The target is the STAS/SEC14 domain-containing protein from Chondromyces apiculatus DSM 436.

Target sequence: MREIYRSDYNVIAVDDERRLVRRTRTALPYPSFAEIGDIMEEMMRALGTLDRARHVQLADVRLGPPRNDAAFEQFIAPFTQQLYRGFRRCAILVKTHAGRLQFTRILNHGGYEHVQVHLDEVTAMAWLLSPSIPPRPPR

Starting binder: MTKNEKKIKELKQKLENLRTELPINKYYYEQLKKSGDDLAPIILKEYKEIAEEYIIVFRELKEELKKA

Backbone model:
């Protein structure tokens, strides 16, 4: 895999043969909201080097500390949309069933039909690389 | 930073992450328990595993602090 972005919080790598983008969240908690905004913009610039419509994304967030306070969720929502928007399919890989419920709730609000939440990497990859018609990007 | 100092920092971060994870996991357990959802006992098991891991990591941190 070819690494296109690295910070203390996330690593993004590309498998050009499979047209797969892997985004791996580290265990380091996000800092202030201003700094989170900078982190997200850095990642958007890196992803901007790719034709998203030709790629799938595996977002491995299993190490990421969970957060559900309302201020954080409101702040992060537009960045969450930008992370997944335009990919053929996205799979979010979580550690626990509680994490799956949390991400599913967030995605249901945004109309993310091309995004699924998985506990198992093999199942996530099978879905991402499936030959079936990909879901439409979220509106 | 020394190997010992790096390990202490990592263990402290892991403890804080586990400490913030527990109430979120408990919240989802309680929501599913109210609705009678079959996932409730699974989430309770995950909560207990997180709590046990907290105790294990806390002991590891104490041992690492002794090495300094």
């Amino acid at each position: 895999m070819r690494e296109i972005y690295r910070s203390d919080y996330n690593v993004i790598a590309v498998d050009d043969e499979r047209r797969l983008v892997r985004r791996t969240r580290t265990a380091l908690p996000y800092p202030s909201f201003a700094e989170i905004g900078d982190i997200m913009e850095e990642m958007m610039r890196a992803l901007g080097t790719l034709d998203r419509a030709r790629h799938v994304q595996l977002a491995d967030v299993r190490l990421g500390p969970p957060r559900n306070d309302a201020a954080f969720e409101q702040f992060i929502a537009p960045f969450t949309q930008q992370l997944y928007r335009g990919f053929r399919r996205c799979a979010i890989l979580v550690k626990t069933h509680a994490g799956r419920l949390q991400f599913t709730r967030i995605l249901n609000h945004g109309g993310y039909e091309h995004v699924q939440v998985h506990l198992d990497e093999v199942t996530a990859m099978a879905w991402l690389l499936s030959p079936s018609i990909p879901p439409r990007p979220p509106r | 930073m020394t190997k010992n100092e790096k390990k202490i920092k990592e263990l402290k971060q892991k403890l804080e992450n586990l400490r913030t994870e527990l109430p979120i996991n408990k919240y989802y357990y309680e929501q599913l328990k109210k609705s009678g959802d079959d996932l409730a006992p699974i989430i309770l098991k995950e909560y207990k595993e997180i709590a046990e891991e907290y105790i294990i990591v806390f002991r590891e941190l104490k041992e690492e602090l002794k090495k300094a």

Every structure and binding effect here is a computed prediction; nothing has been measured.

## Step 1

Does E21R/L32F/I42E improve or worsen binding? It greatly worsens predicted binding, leaving no reliable pose. In the starting binder, E21 forms a salt bridge with target K95, while L32 and I42 rest against target L101 and H97. Arginine reverses the bridge's charge, and glutamate puts a charge into a nonpolar contact, so there are several suspects.

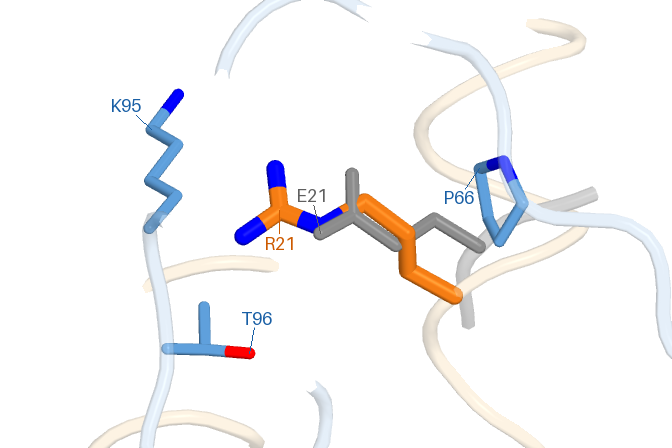
E21R near target P66, K95 and T96, with the old side chain gray, the new one orange and target residues blue. Each close-up shows one of several predicted models, with close polar atoms joined by dashes; the discussion ignores those that don't recur across predictions.

## Step 2

Should we expect N25H/E49D to boost binding? Yes, a boost is predicted, and this becomes the working design. On the binder's first helix, N25 only grazes target T96 and A98; histidine's larger ring packs against both and hydrogen-bonds to T96. Binder E46 also gains a hydrogen bond to the target's A98 backbone. Position 49 makes no lasting contact either way, so histidine is the likelier contributor.

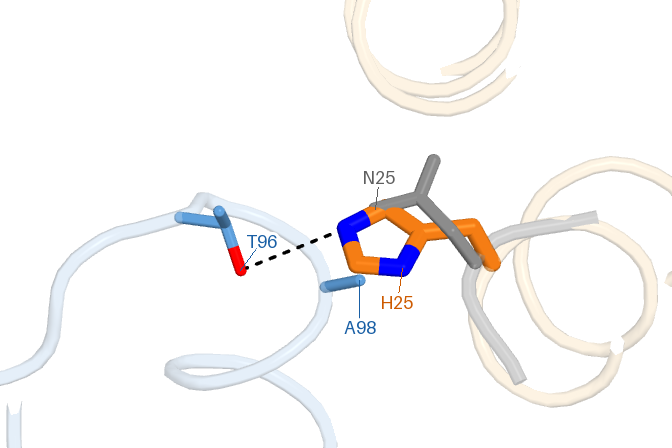
N25H beside target T96 and A98.

## Step 3

What does N17D/E21L/E46R do to affinity? It sharply reduces predicted affinity, and no dependable pose emerges. Binder N17 and E21 normally touch target P65 and P66. On the second helix, E46 accepts hydrogen bonds from the backbone of target H97 and A98, a job that arginine, a donor, cannot take over.

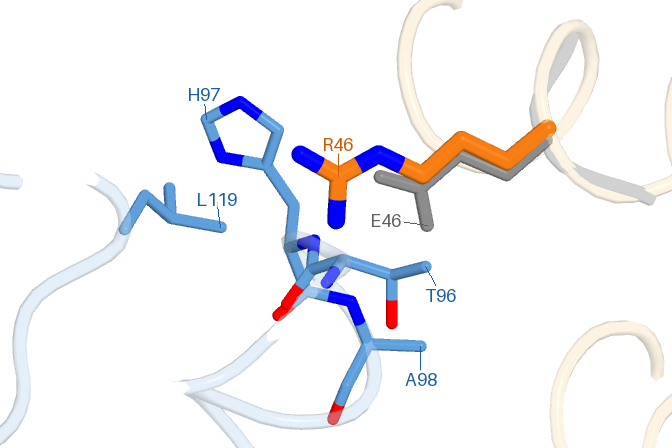
E46R, overlaid on the earlier pose, with target T96, H97 and A98.

## Step 4

Is binding better or worse with I24Y/Y28T/E46L? Far worse, by prediction, with no convincing placement. Binder I24 lies along target P66, R67 and N68, while Y28 packs against target L101 and Q102 and hydrogen-bonds to R105. Threonine probably lacks that reach, and leucine cannot make E46's hydrogen bonds.

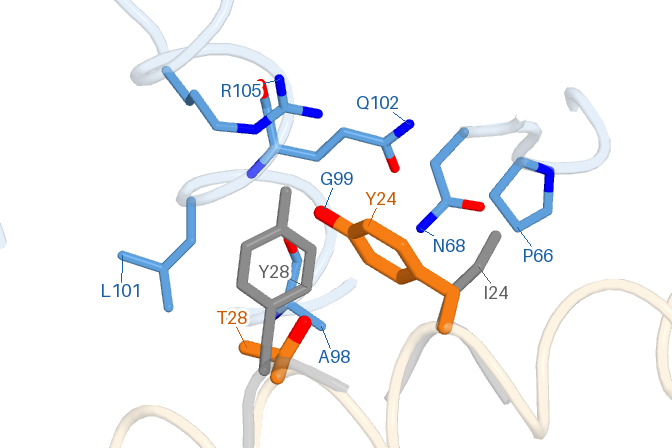
I24Y/Y28T, overlaid on the earlier pose, with target P66, N68, L101, Q102 and R105.

## Step 5

Would you expect a boost from E21K/L39I/E46D? No, expect a steep decline and an uncertain pose. Aspartate keeps E46's charge but is one carbon shorter, perhaps too short to reach the target backbone. Yet the mutations at 21 and 39 also disturb contacts, with target P66 and H97 respectively, so length is only one possibility.

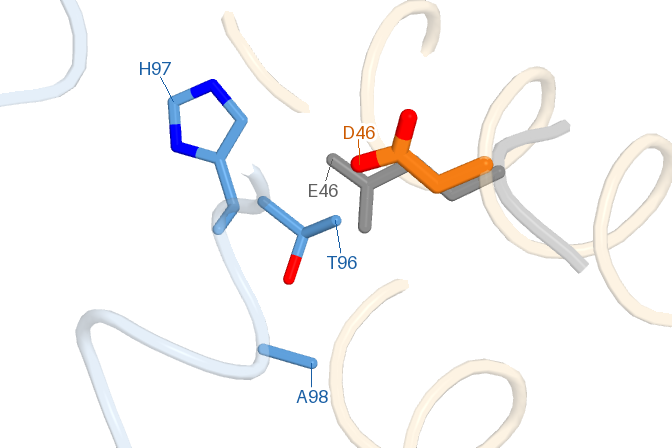
E46D beside target T96, H97 and A98.

## Step 6

How does Y28M/E46Y affect affinity? Predicted affinity plummets, and the binder has no trustworthy pose. Methionine lacks the hydroxyl that binder Y28 offers target R105. Tyrosine at 46 replaces a compact carboxylate with a bulky ring, plausibly a poor partner for the backbone of target H97 and A98.

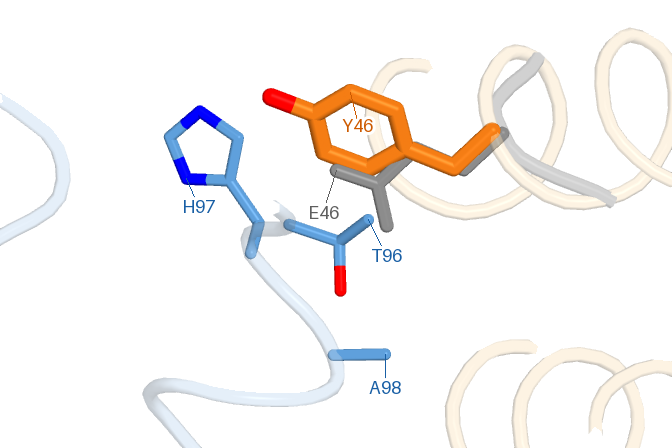
E46Y, overlaid on the earlier pose, with target T96, H97 and A98.

## Step 7

Does N17D/Y28K/E46D help or hurt binding? It is predicted to hurt badly, with no settled pose. Aspartate cannot donate a hydrogen bond to the target's A27 backbone as binder N17 does. Lysine at 28 would bring positive charge toward target R105, and the acid at 46 is shortened again.

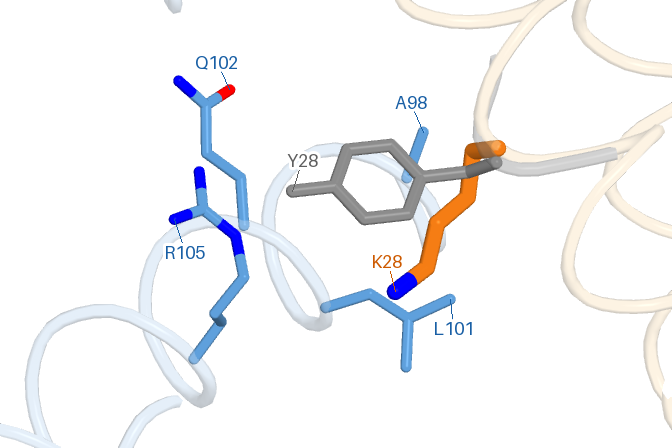
Y28K, overlaid on the earlier pose, with target L101, Q102 and R105.

## Step 8

Is N17I/I43Q/E46Y likely to strengthen binding? No, a large decline is predicted, without a credible pose. Binder I43 presses against target H97 and A98, and polar glutamine may fit there less well. Positions 17 and 46 also give up the groups that bond to the target backbone.

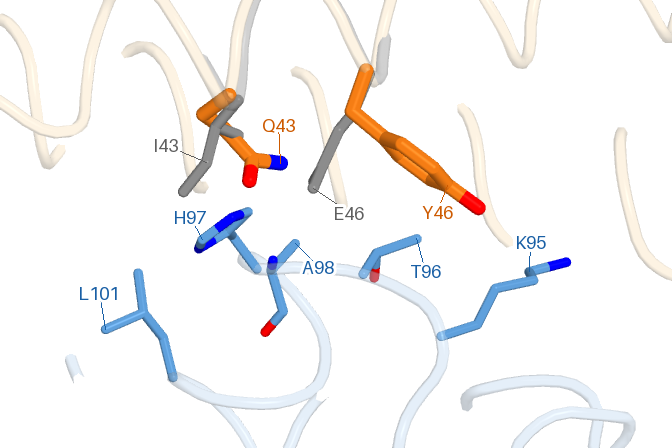
I43Q/E46Y, overlaid on the earlier pose, with target T96, H97 and A98.

## Step 9

What happens to affinity with E21P/I24T/E46Y? It falls heavily in the model, which cannot place the binder reliably. Proline may distort the first helix where it meets target P66, and threonine offers that same target loop less nonpolar surface than isoleucine. Binder E46 is also replaced, so the cause stays ambiguous.

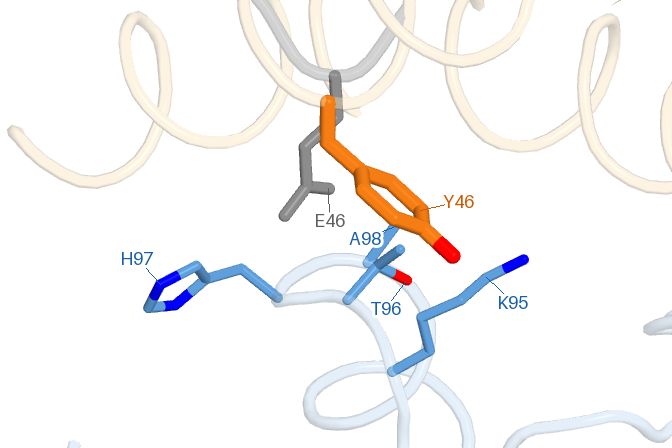
E46Y, overlaid on the earlier pose, with target K95, T96, H97 and A98.

## Step 10

Does E21R/Y28E/L39N improve binding or worsen it? It worsens predicted binding severely, and the pose is unresolved even with binder E46 intact. Glutamate at 28 might pair with target R105, but it lacks the ring that covers target L101. Asparagine at 39 likewise replaces a nonpolar neighbor of target H97.

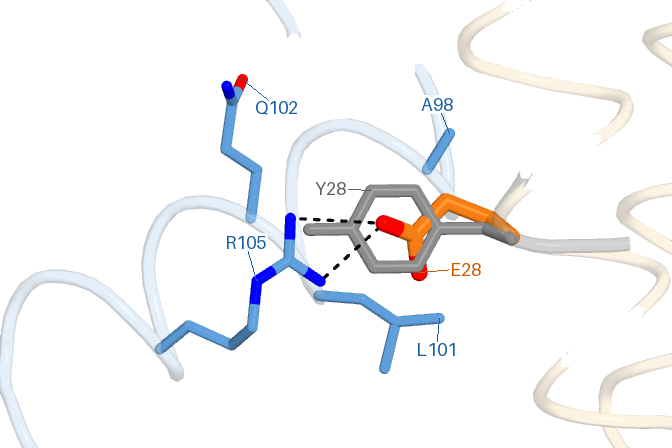
Y28E near target L101, Q102 and R105.

## Step 11

Should L18K/K34D/E60Q boost binding? Yes, a gain is predicted, and the working design takes all three mutations. These positions, in the binder's first helix, connecting loop and second helix, have no sustained target contact before or after. Binder L32 even loses its contact with target L101, so the contacts do not explain the gain.

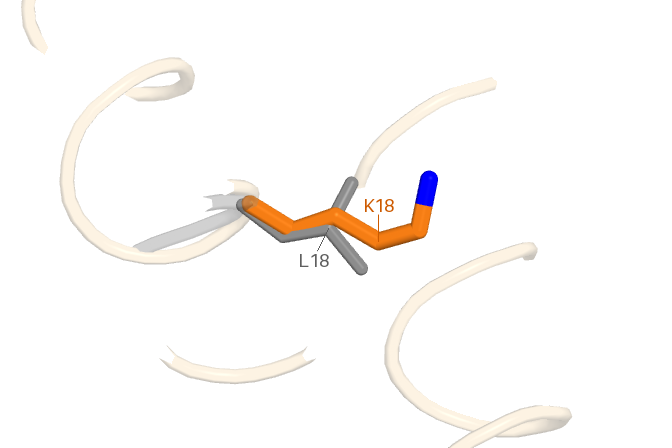
L18K, with no target residue close enough to draw.

## Step 12

What does E21S/R59K/Q60M do to affinity? It leaves predicted affinity about where it is, and the working design stays. Serine still touches target P66 but gives up the salt bridge to target K95, which binder K18 now approaches with a like charge. Positions 59 and 60 stay off the interface. The bridge looks dispensable, though a new hydrogen bond from binder E46 to target H97 may compensate.

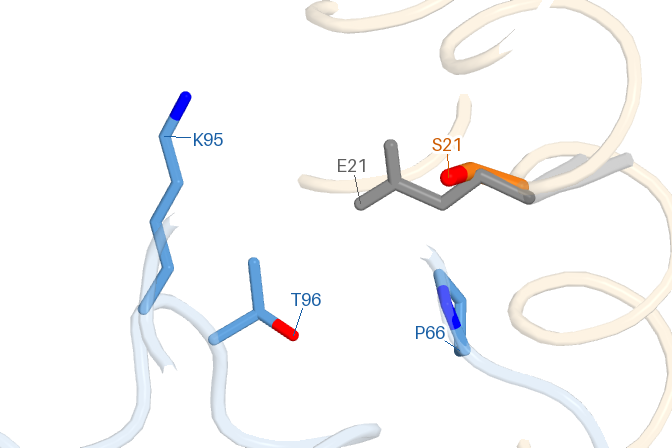
E21S near target P66, K95 and T96.

## Step 13

Does E16I/R19K/P23D improve or worsen binding? It improves predicted binding, and all three mutations carry forward. Only D23 comes near the target, brushing N68, but contacts shift along the first helix. Binder T20 now packs against target P66 and R67, and binder N17 against P66. Lost are N17's backbone hydrogen bond, E21's salt bridge and I24's contact with target P66. Removing a mid-helix proline may let the helix settle differently, though that mutation is never tested alone.

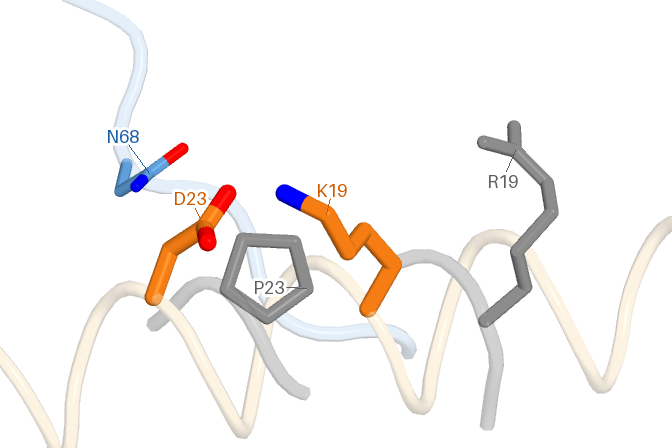
P23D/R19K with target N68.

## Step 14

Can we expect a boost from E21D/D23A/D37G? No, expect little change; we keep the working design. Aspartate at 21 only skims target P66, alanine at 23 brushes target N68 as aspartate does, and loop position 37 stays clear of the target. The acid at 23 thus seems unnecessary, which fits the proline idea.

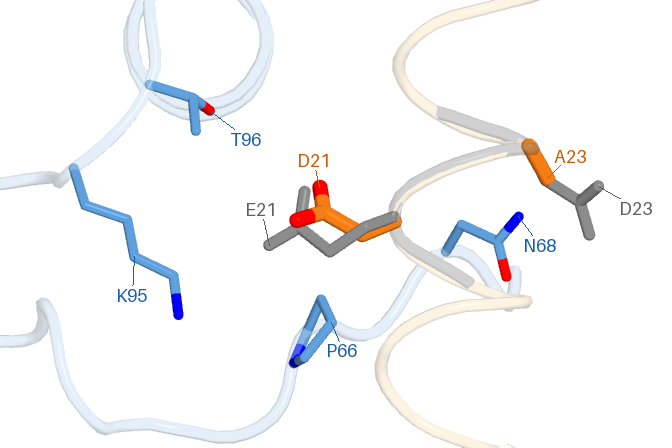
E21D/D23A near target P66, N68 and K95.

## Step 15

What does Q13K/E21F/I42T do to affinity? It greatly reduces predicted affinity, although a pose survives. Lysine loses binder Q13's contact with target P29, and binder L39 leaves target L101. F21 and T42 still touch target P66 and H97, respectively, and binder H25 and Y28 even gain contacts. The lost packing may matter more, but keeping a contact clearly does not guarantee a good fit.

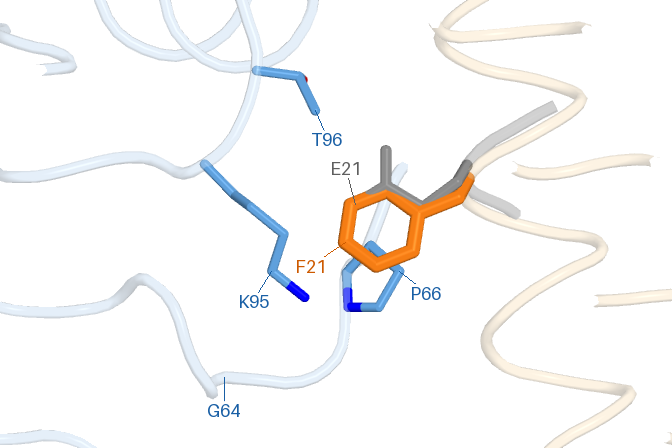
E21F near target G64, P66 and K95.

## Step 16

Is binding helped or harmed by E21Q/Y28R/I43E? The prediction is severe harm, with no firm pose. Glutamine is a mild substitution beside target P66. More suspect are arginine at 28, which would face target R105, and glutamate at 43, which puts charge where isoleucine meets nonpolar target A98.

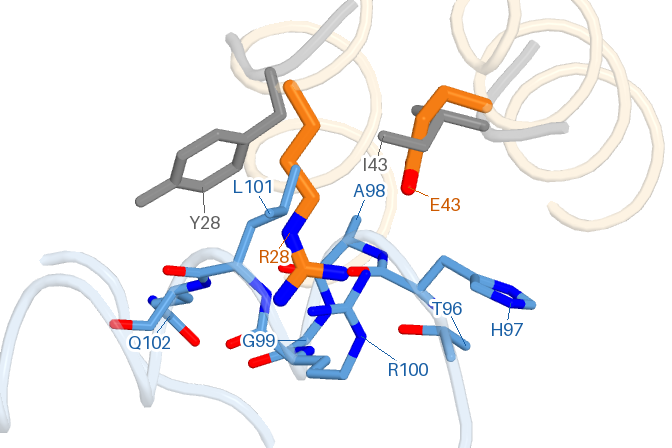
Y28R/I43E, overlaid on the earlier pose, with target H97, A98, L101 and Q102.

## Step 17

Should we expect D23Q/H25F to boost binding? No, expect a large decline, though the contacts hardly show why. Binder Q23 still grazes target N68, and F25 packs against target T96 and A98 just as histidine does. Since position 23 tolerates alanine, suspicion falls on losing histidine's polar ring, although its hydrogen bond to target T96 is not present in every model.

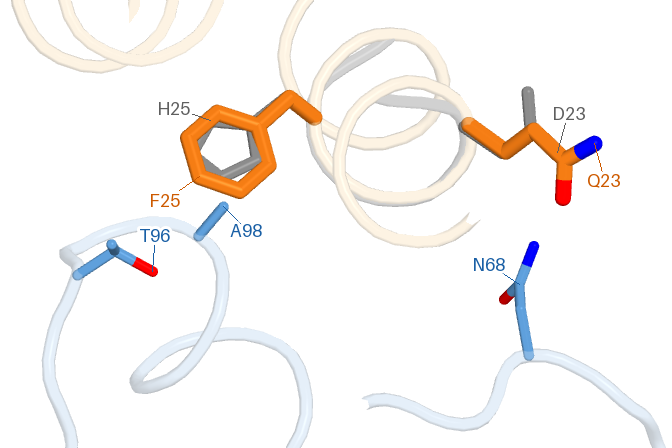
D23Q/H25F with target N68, T96 and A98.

## Step 18

And what does T20N/E46L do to affinity? Predicted affinity drops sharply, and no reliable pose remains. Binder T20 nestles against target P66, R67 and N68, where asparagine may pack less well. Leucine cannot supply E46's hydrogen bonds to the target's H97 side chain or its H97 and A98 backbone.

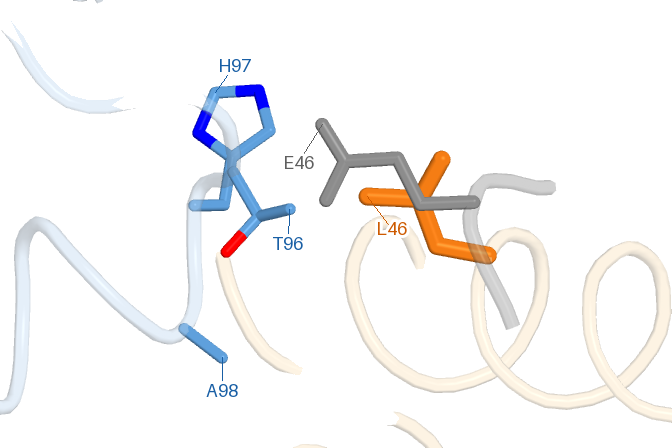
E46L beside target T96, H97 and A98.

## What does this target want?

The best design comes from step 13 and carries E16I/L18K/R19K/P23D/N25H/K34D/E49D/E60Q. It is predicted to bind far better than the start, with a confidently modelled interface.

Final binder: MTKNEKKIKELKQKLINKKTELDIHKYYYEQLKDSGDDLAPIILKEYKDIAEEYIIVFRQLKEELKKA

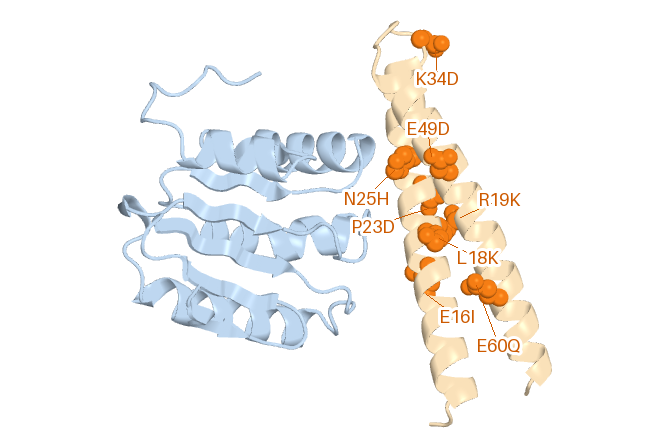
The final complex, target pale blue and binder pale orange, with side chains that differ from the start as orange spheres.

The predictions favor glutamate at binder position 46, bonding to the backbone of target H97 and A98, and tyrosine at 28, spanning target L101, Q102 and R105. Every variant replacing either fares far worse, though always alongside other mutations. They also favor histidine at 25 against target T96 and A98, and nonpolar L39, I42 and I43 around target H97, A98 and L101.

Along the first helix, the favored design sets Q13 against target P29, and N17, T20 and I24 along the target's loop from P65 to N68. Position 21 tolerates small serine or aspartate, and its salt bridge appears optional. The models argue against proline in this helix, bulky or positive residues at 21, charge at 28, and polar replacements in the second helix's nonpolar patch.